# Tuning a minibinder against a glyoxalase-like protein

The target is a glyoxalase-like domain-containing protein from Actinomycetes.

Target sequence: MPLSIAQIVIDCADAQKLAAFWAEALDRPVDPGAGPEFATIGHGAASTGNAPALMFIAVPEPKRGKNRLHFDLAARQVPDWRSEVDRLLTLGATRVDEHQAFGWHWITMRDPEGNEFDLGAGAATS

Starting binder sequence: SKPESRRYLQDMVDRFAQRLQQYPKISVDGAEKFFVSVMADTGDPELLAEAKQEAASLKKLQARLLREAAQ

Folding the sequences together gives this model.
């Protein structure tokens, strides 16, 4: 049998707070029982057919350097993707940079603990 | 399902144990609360007992790691 990705594990400073951000960002609820030390999103099989589970574990080591893996959030076909940027900022994200290349438009952001991710707007309007 | 819930418990325990090896002072109590809460929600007393047993094993591991770090 081939290997599979069972979940994505995110080391963090506060698991409950970081999970709450991603839950709102992705419209996926935090699993019950979350606390500062440990939290998950999407575990429990019913939701796994569509997206991987996220597991948040608090560790004392702070983030160092740019993430070499990051989420790429699809805002494809969203008429007002800039409203999505504003929503994420309200949830506690920060804006890093904006890029436009090959007809694509995306924004690099950071979650509340400084993890980089991209919000992809899809093809530019002309 | 019960096999999926048992795998979830084992994954959580394994990932936490890995961090505990690296950071022996992190709180086991917080992880225990989560494991117990998740397994209690299944309504399966065997899974709940397993969560409590795994948490107890992590506390023993932590105690050993802290003793070794003090030497």

All structures and outcomes here are computed predictions rather than measurements, and real binding may differ.

## The binder's first helix and connecting loop

Problem: What does S27A, in the binder's loop, do to the starting design?

Solution: It is predicted to bind worse. Alanine lacks serine's hydroxyl, but neither version has a reliable placement on the target, so no contact explains the loss.

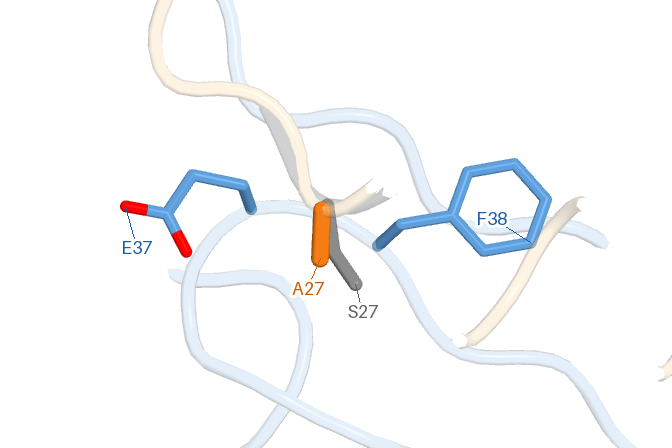
S27A near target Glu37 and Phe38, with the old binder overlaid on the new pose, the old side chain gray, the new one orange and target residues blue. Each close-up shows one of several predicted models, with close polar atoms joined by dashes; a bond that most other predictions lack is treated as absent in the text.

Problem: How does R19K fare in the first helix?

Solution: The modelled interaction gets weaker. Lysine keeps the positive charge but offers fewer hydrogen-bond donors than arginine. With both poses uncertain, that is only a possible reason.

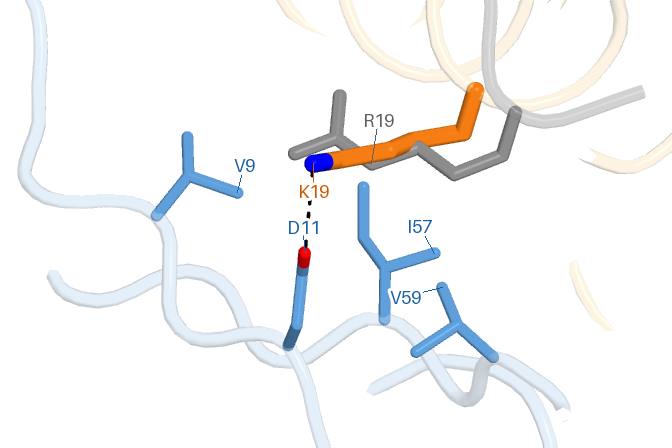
R19K beside target Val9, Asp11, Ile57 and Val59.

Problem: What about Y8H, earlier in the same helix?

Solution: This substitution is predicted to be harmful. The ring becomes smaller, but there is still no trustworthy interface to interpret.

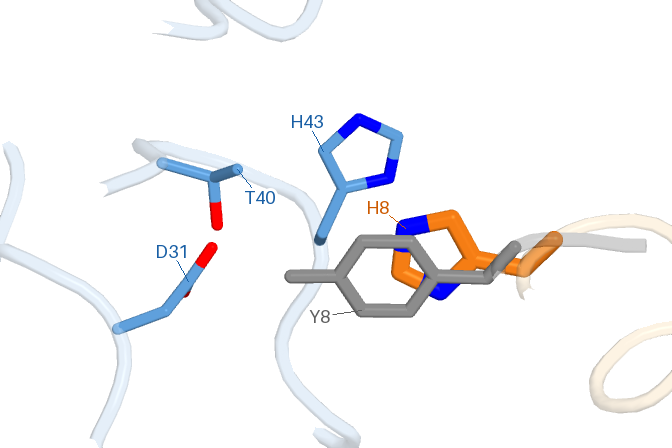
Y8H with target Asp31, Thr40 and His43.

Problem: What happens with D11T/Y23L, spanning the first helix and loop?

Solution: The pair is inferior by the score. The binder gives up a negative charge and an aromatic ring together, and its position remains unresolved, so neither change can be singled out.

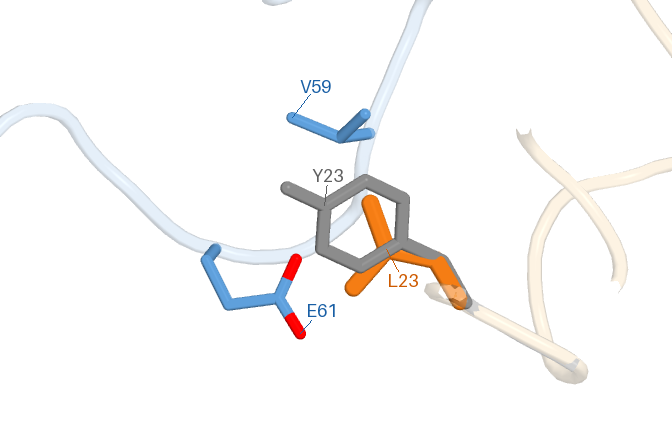
Y23L near target Val59 and Glu61, with the old binder overlaid on the new pose.

Problem: What does R15G do in the starting design's first helix?

Solution: It is predicted to weaken binding. Glycine's flexibility often destabilizes helices, which may matter here, though there are no dependable contacts to consult.

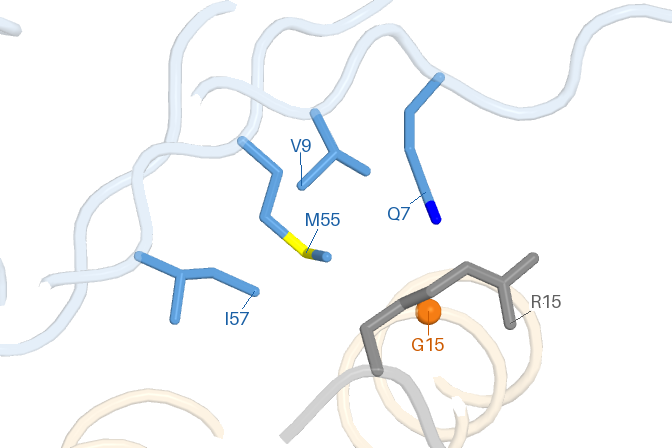
R15G alongside target Gln7, Val9, Met55 and Ile57.

## The second helix and the patch around target His43

Problem: How does G30R, in the binder's second helix, compare with the start?

Solution: The variant is predicted to bind worse. It gains a long, charged side chain, but its uncertain placement leaves the cause open. The start remains the running best.

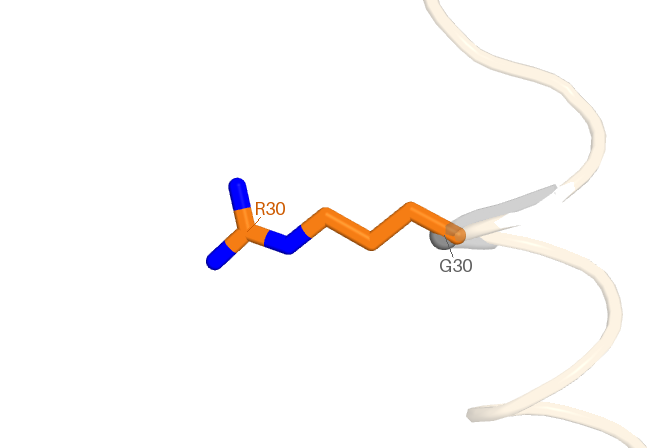
G30R, with the old binder overlaid on the new pose and no target residue near enough to draw.

Problem: What follows from F34T/D41E, also in the second helix?

Solution: The modelled interaction gets far stronger, and this becomes the running best. The binder now has a credible pose. Its Thr34 hydrogen-bonds to the backbone of target Gly33 and rests against target Phe38 and Thr40, while its Glu41 lies against target Pro32.

Threonine offers both a hydroxyl and a methyl group, which plausibly suits a spot where loop backbone meets an aromatic ring. Glutamate reaches farther than aspartate with the same charge. Because they arrive together, neither earns the credit alone.

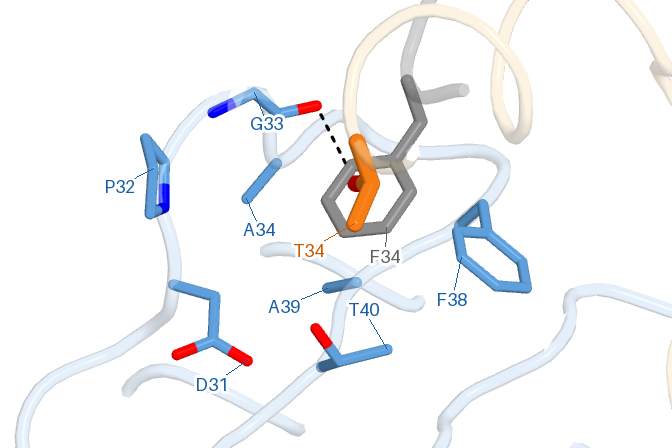
F34T among target residues including Pro32, Gly33, Phe38 and Thr40.

Problem: With that pair in place, what does Y8S do in the first helix?

Solution: It is predicted to be helpful and is carried forward. Binder Tyr8 leans on target His43, and Ser8 keeps that contact while adding a hydrogen bond. A hydroxyl close to the helix may be better placed to meet the histidine. Elsewhere, binder Arg19 loses its packing against target Asp11, though a salt bridge still links them.

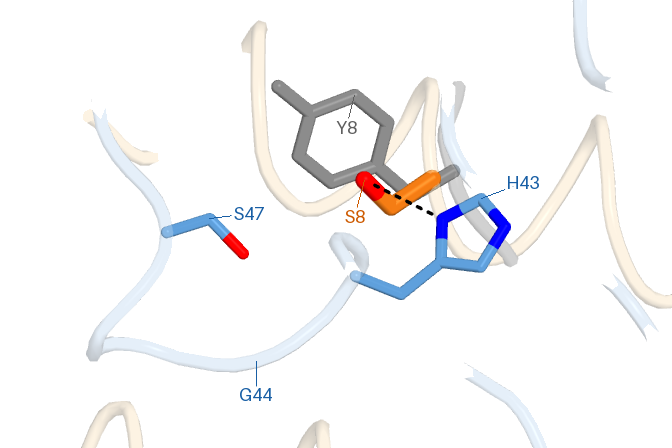
Y8S next to target His43, Gly44 and Ser47.

Problem: How does S8H/T34G, with a substitution in each helix, turn out?

Solution: It is inferior by the score, so the running best stands. Binder His8 still touches target His43, but hydrogen-bonds to its backbone instead. Binder Gly34 loses threonine's hydrogen bond to target Gly33 and only grazes target Pro32, Gly33 and Phe38. Binder Val38 also parts from target Asp31. This step alone cannot divide the blame.

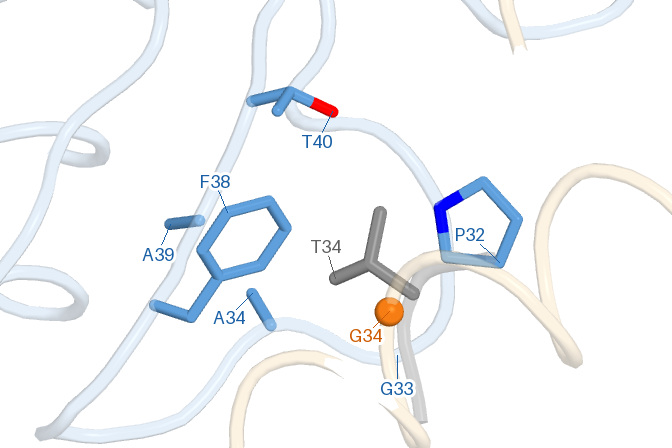
T34G with target residues including Pro32, Gly33 and Phe38.

## The loop and the start of the second helix

Problem: What is the effect of Y23I/G30L, in the loop and second helix?

Solution: The design is predicted to bind far worse. In the running best, binder Tyr23 lies along target Val59, Pro60 and Glu61 and hydrogen-bonds to that glutamate, while binder Gly30 skims target Gly33, Glu37 and Phe38. The variant can no longer be placed reliably. Isoleucine lacks tyrosine's ring and hydroxyl, and leucine needs more room than glycine, so either could be responsible.

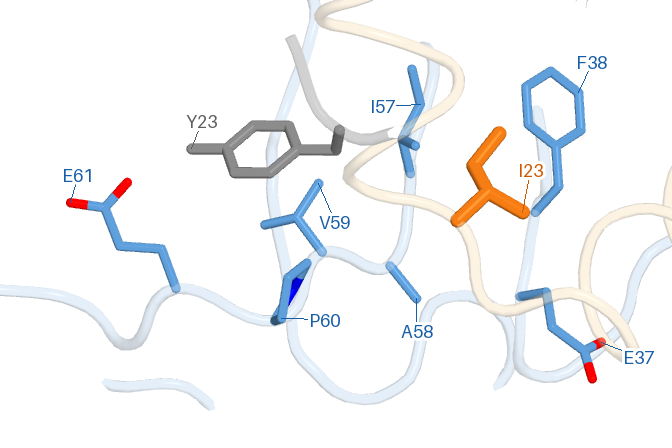
Y23I, overlaid on the earlier pose, near target residues including Val59, Pro60 and Glu61.

Problem: What if the loop takes an aromatic side chain through I26F?

Solution: The modelled interaction gets much weaker. Binder Ile26 contacts target Val59, whereas Phe26 reaches target Ile57 and Ala58 as well. These contacts do not explain the drop, although the larger ring might strain the loop. Touching more of the target need not mean fitting it better.

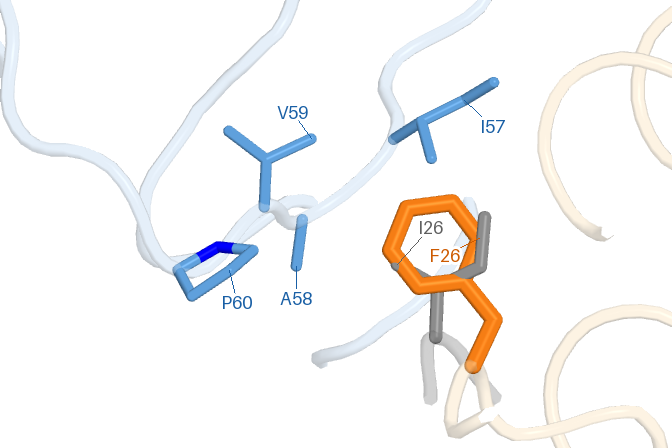
I26F beside target Ile57, Ala58, Val59 and Pro60.

Problem: How does the second helix respond to A31Y?

Solution: The substitution is predicted to be very harmful. Binder Ala31 sits against target Phe38, and with Tyr31 the pose becomes uncertain. A space that suits a methyl group probably cannot hold a whole phenol ring.

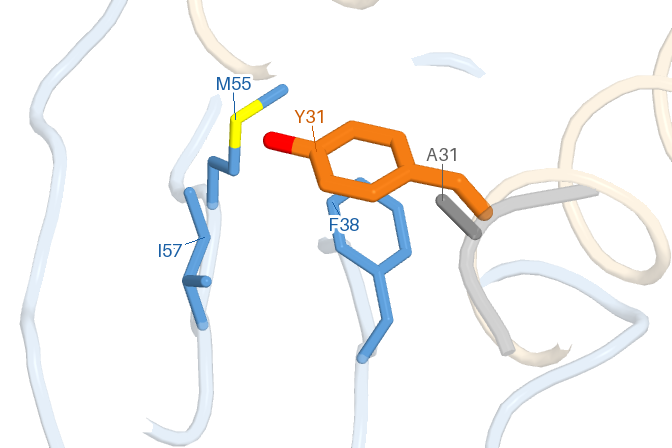
A31Y, overlaid on the earlier pose, with target Phe38, Met55 and Ile57.

## The target-facing sides of both helices

Problem: What comes of S8A/M12A in the first helix?

Solution: This pair is predicted to weaken binding greatly. Binder Ala8 loses serine's hydrogen bond and only brushes target His43. Binder Met12 nestles against target Thr40, His43 and Met55, whereas Ala12 scarcely reaches target Gln7 and Met55.

New packing appears between binder Asp11 and target Ala6, binder Arg19 and target Asp11, and binder Thr34 and target Thr40. It apparently cannot make up for the loss around target His43, though each substitution's share is unknown.

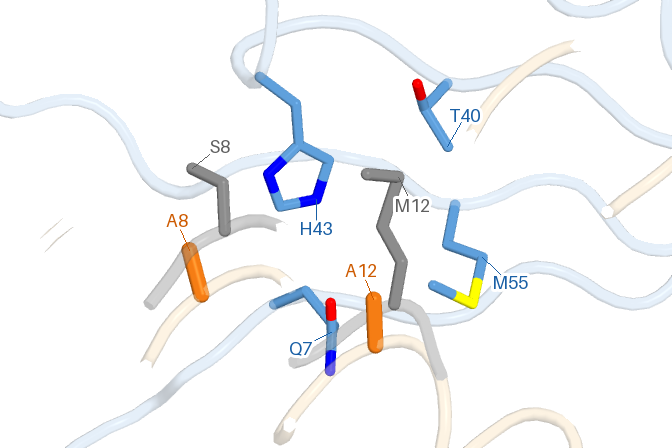
S8A/M12A with target Gln7, Thr40, His43 and Met55.

Problem: What does T34G do by itself in the second helix?

Solution: It is predicted to be harmless, with about the same result, and the running best keeps Thr34. Glycine again gives up the hydrogen bond to target Gly33 and most of the contact with target Phe38, and binder Glu41 lets go of target Ala45. In possible compensation, binder Ser8 hydrogen-bonds to the backbone of target Gly44, binder Met12 meets target Phe38, and binder Arg19 settles against target Asp11.

This points to His8 as the liability in S8H/T34G, at least alongside glycine. It also suggests that any benefit from F34T owes more to removing the ring than to adding a hydrogen bond.

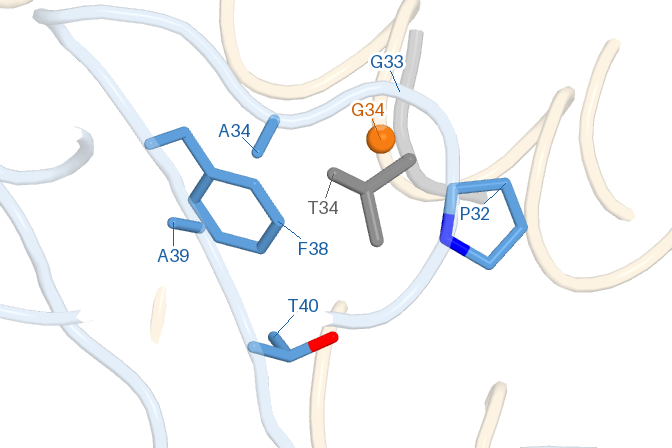
T34G near target Pro32, Gly33, Ala34, Phe38, Ala39 and Thr40.

Problem: Where does R19L, in the first helix, leave the design?

Solution: It is predicted to bind worse. Binder Leu19 keeps arginine's contact with target Ile57 but cannot form its salt bridge to target Asp11. Losing that charge pair is the likely cost, and a new contact between the binder's own Asp11 and target Ala6 does not offset it.

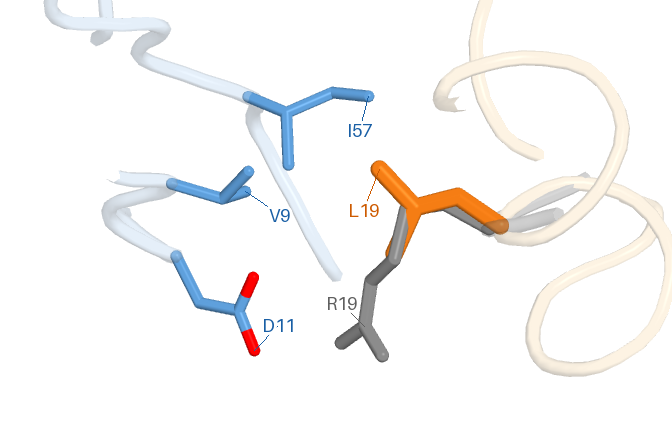
R19L beside target Val9, Asp11 and Ile57.

Problem: What does R15G do in the first helix of the current running best?

Solution: Here it is predicted to strengthen binding, and it is kept. Binder Arg15 presses against target Val9 and Met55, while Gly15 makes only glancing contact with target Gln7, Met55 and Ile57. Binder Asp11 gains contact with target Ala6, and binder Val38 loses contact with target Asp31.

The contacts offer no clear explanation. Since the same substitution is predicted to be harmful in the starting design, removing the bulk may help the helix settle only when the other substitutions are present.

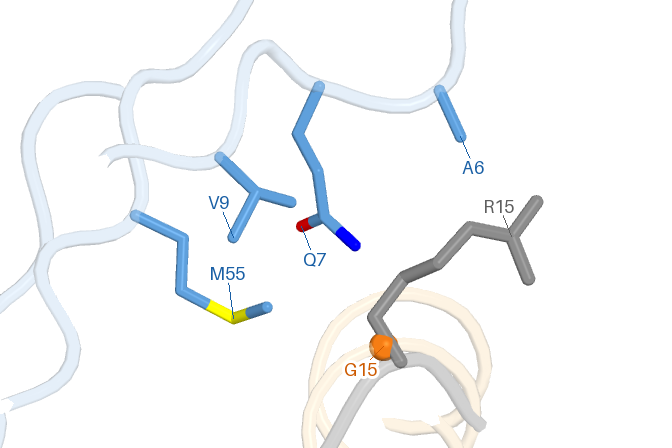
R15G with target Ala6, Gln7, Val9 and Met55.

## The whole interface

The best design overall carries Y8S/R15G/F34T/D41E. It is far superior to the start by the score, and its interface is confidently predicted.

Final binder sequence: SKPESRRSLQDMVDGFAQRLQQYPKISVDGAEKTFVSVMAETGDPELLAEAKQEAASLKKLQARLLREAAQ

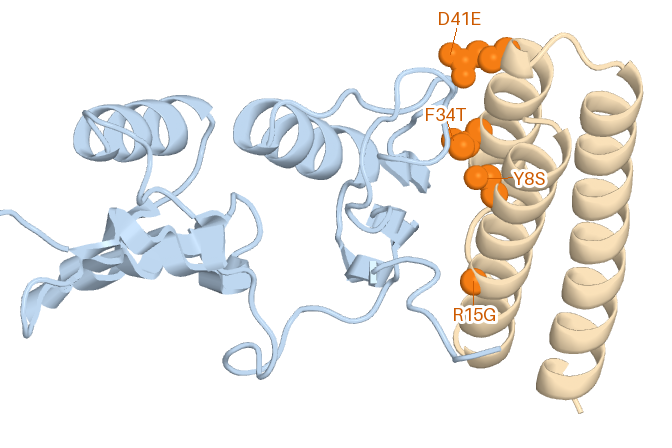
The final complex, with the target pale blue, the binder pale orange and side chains that differ from the start as orange spheres.

On the binder's first helix, the predictions favor a small hydrogen-bonding serine at position 8, facing target His43, and arginine at 19, pairing with target Asp11. A long hydrophobic side chain at 12 looks useful, though it is never tested alone. Binder Phe16, also untested, covers target Phe38 and Ile57. Glycine at 15 is favored once Y8S/F34T/D41E is present.

In the loop, the favored design keeps Tyr23 along target Val59 to Glu61, Ile26 against target Val59, and Ser27 beside target Glu37. On the second helix, it surrounds target Phe38 with a small Ala31, a compact residue at 34 and an aromatic Phe35, while its Glu41 reaches target Pro32 and the backbone of target Ala45.

The predictions argue against large rings at binder positions 26 and 31, and possibly 34. They also disfavor histidine at 8, replacing Arg19 with lysine or leucine, trimming 8 and 12 to alanine together and, more tentatively, adding bulk at 30.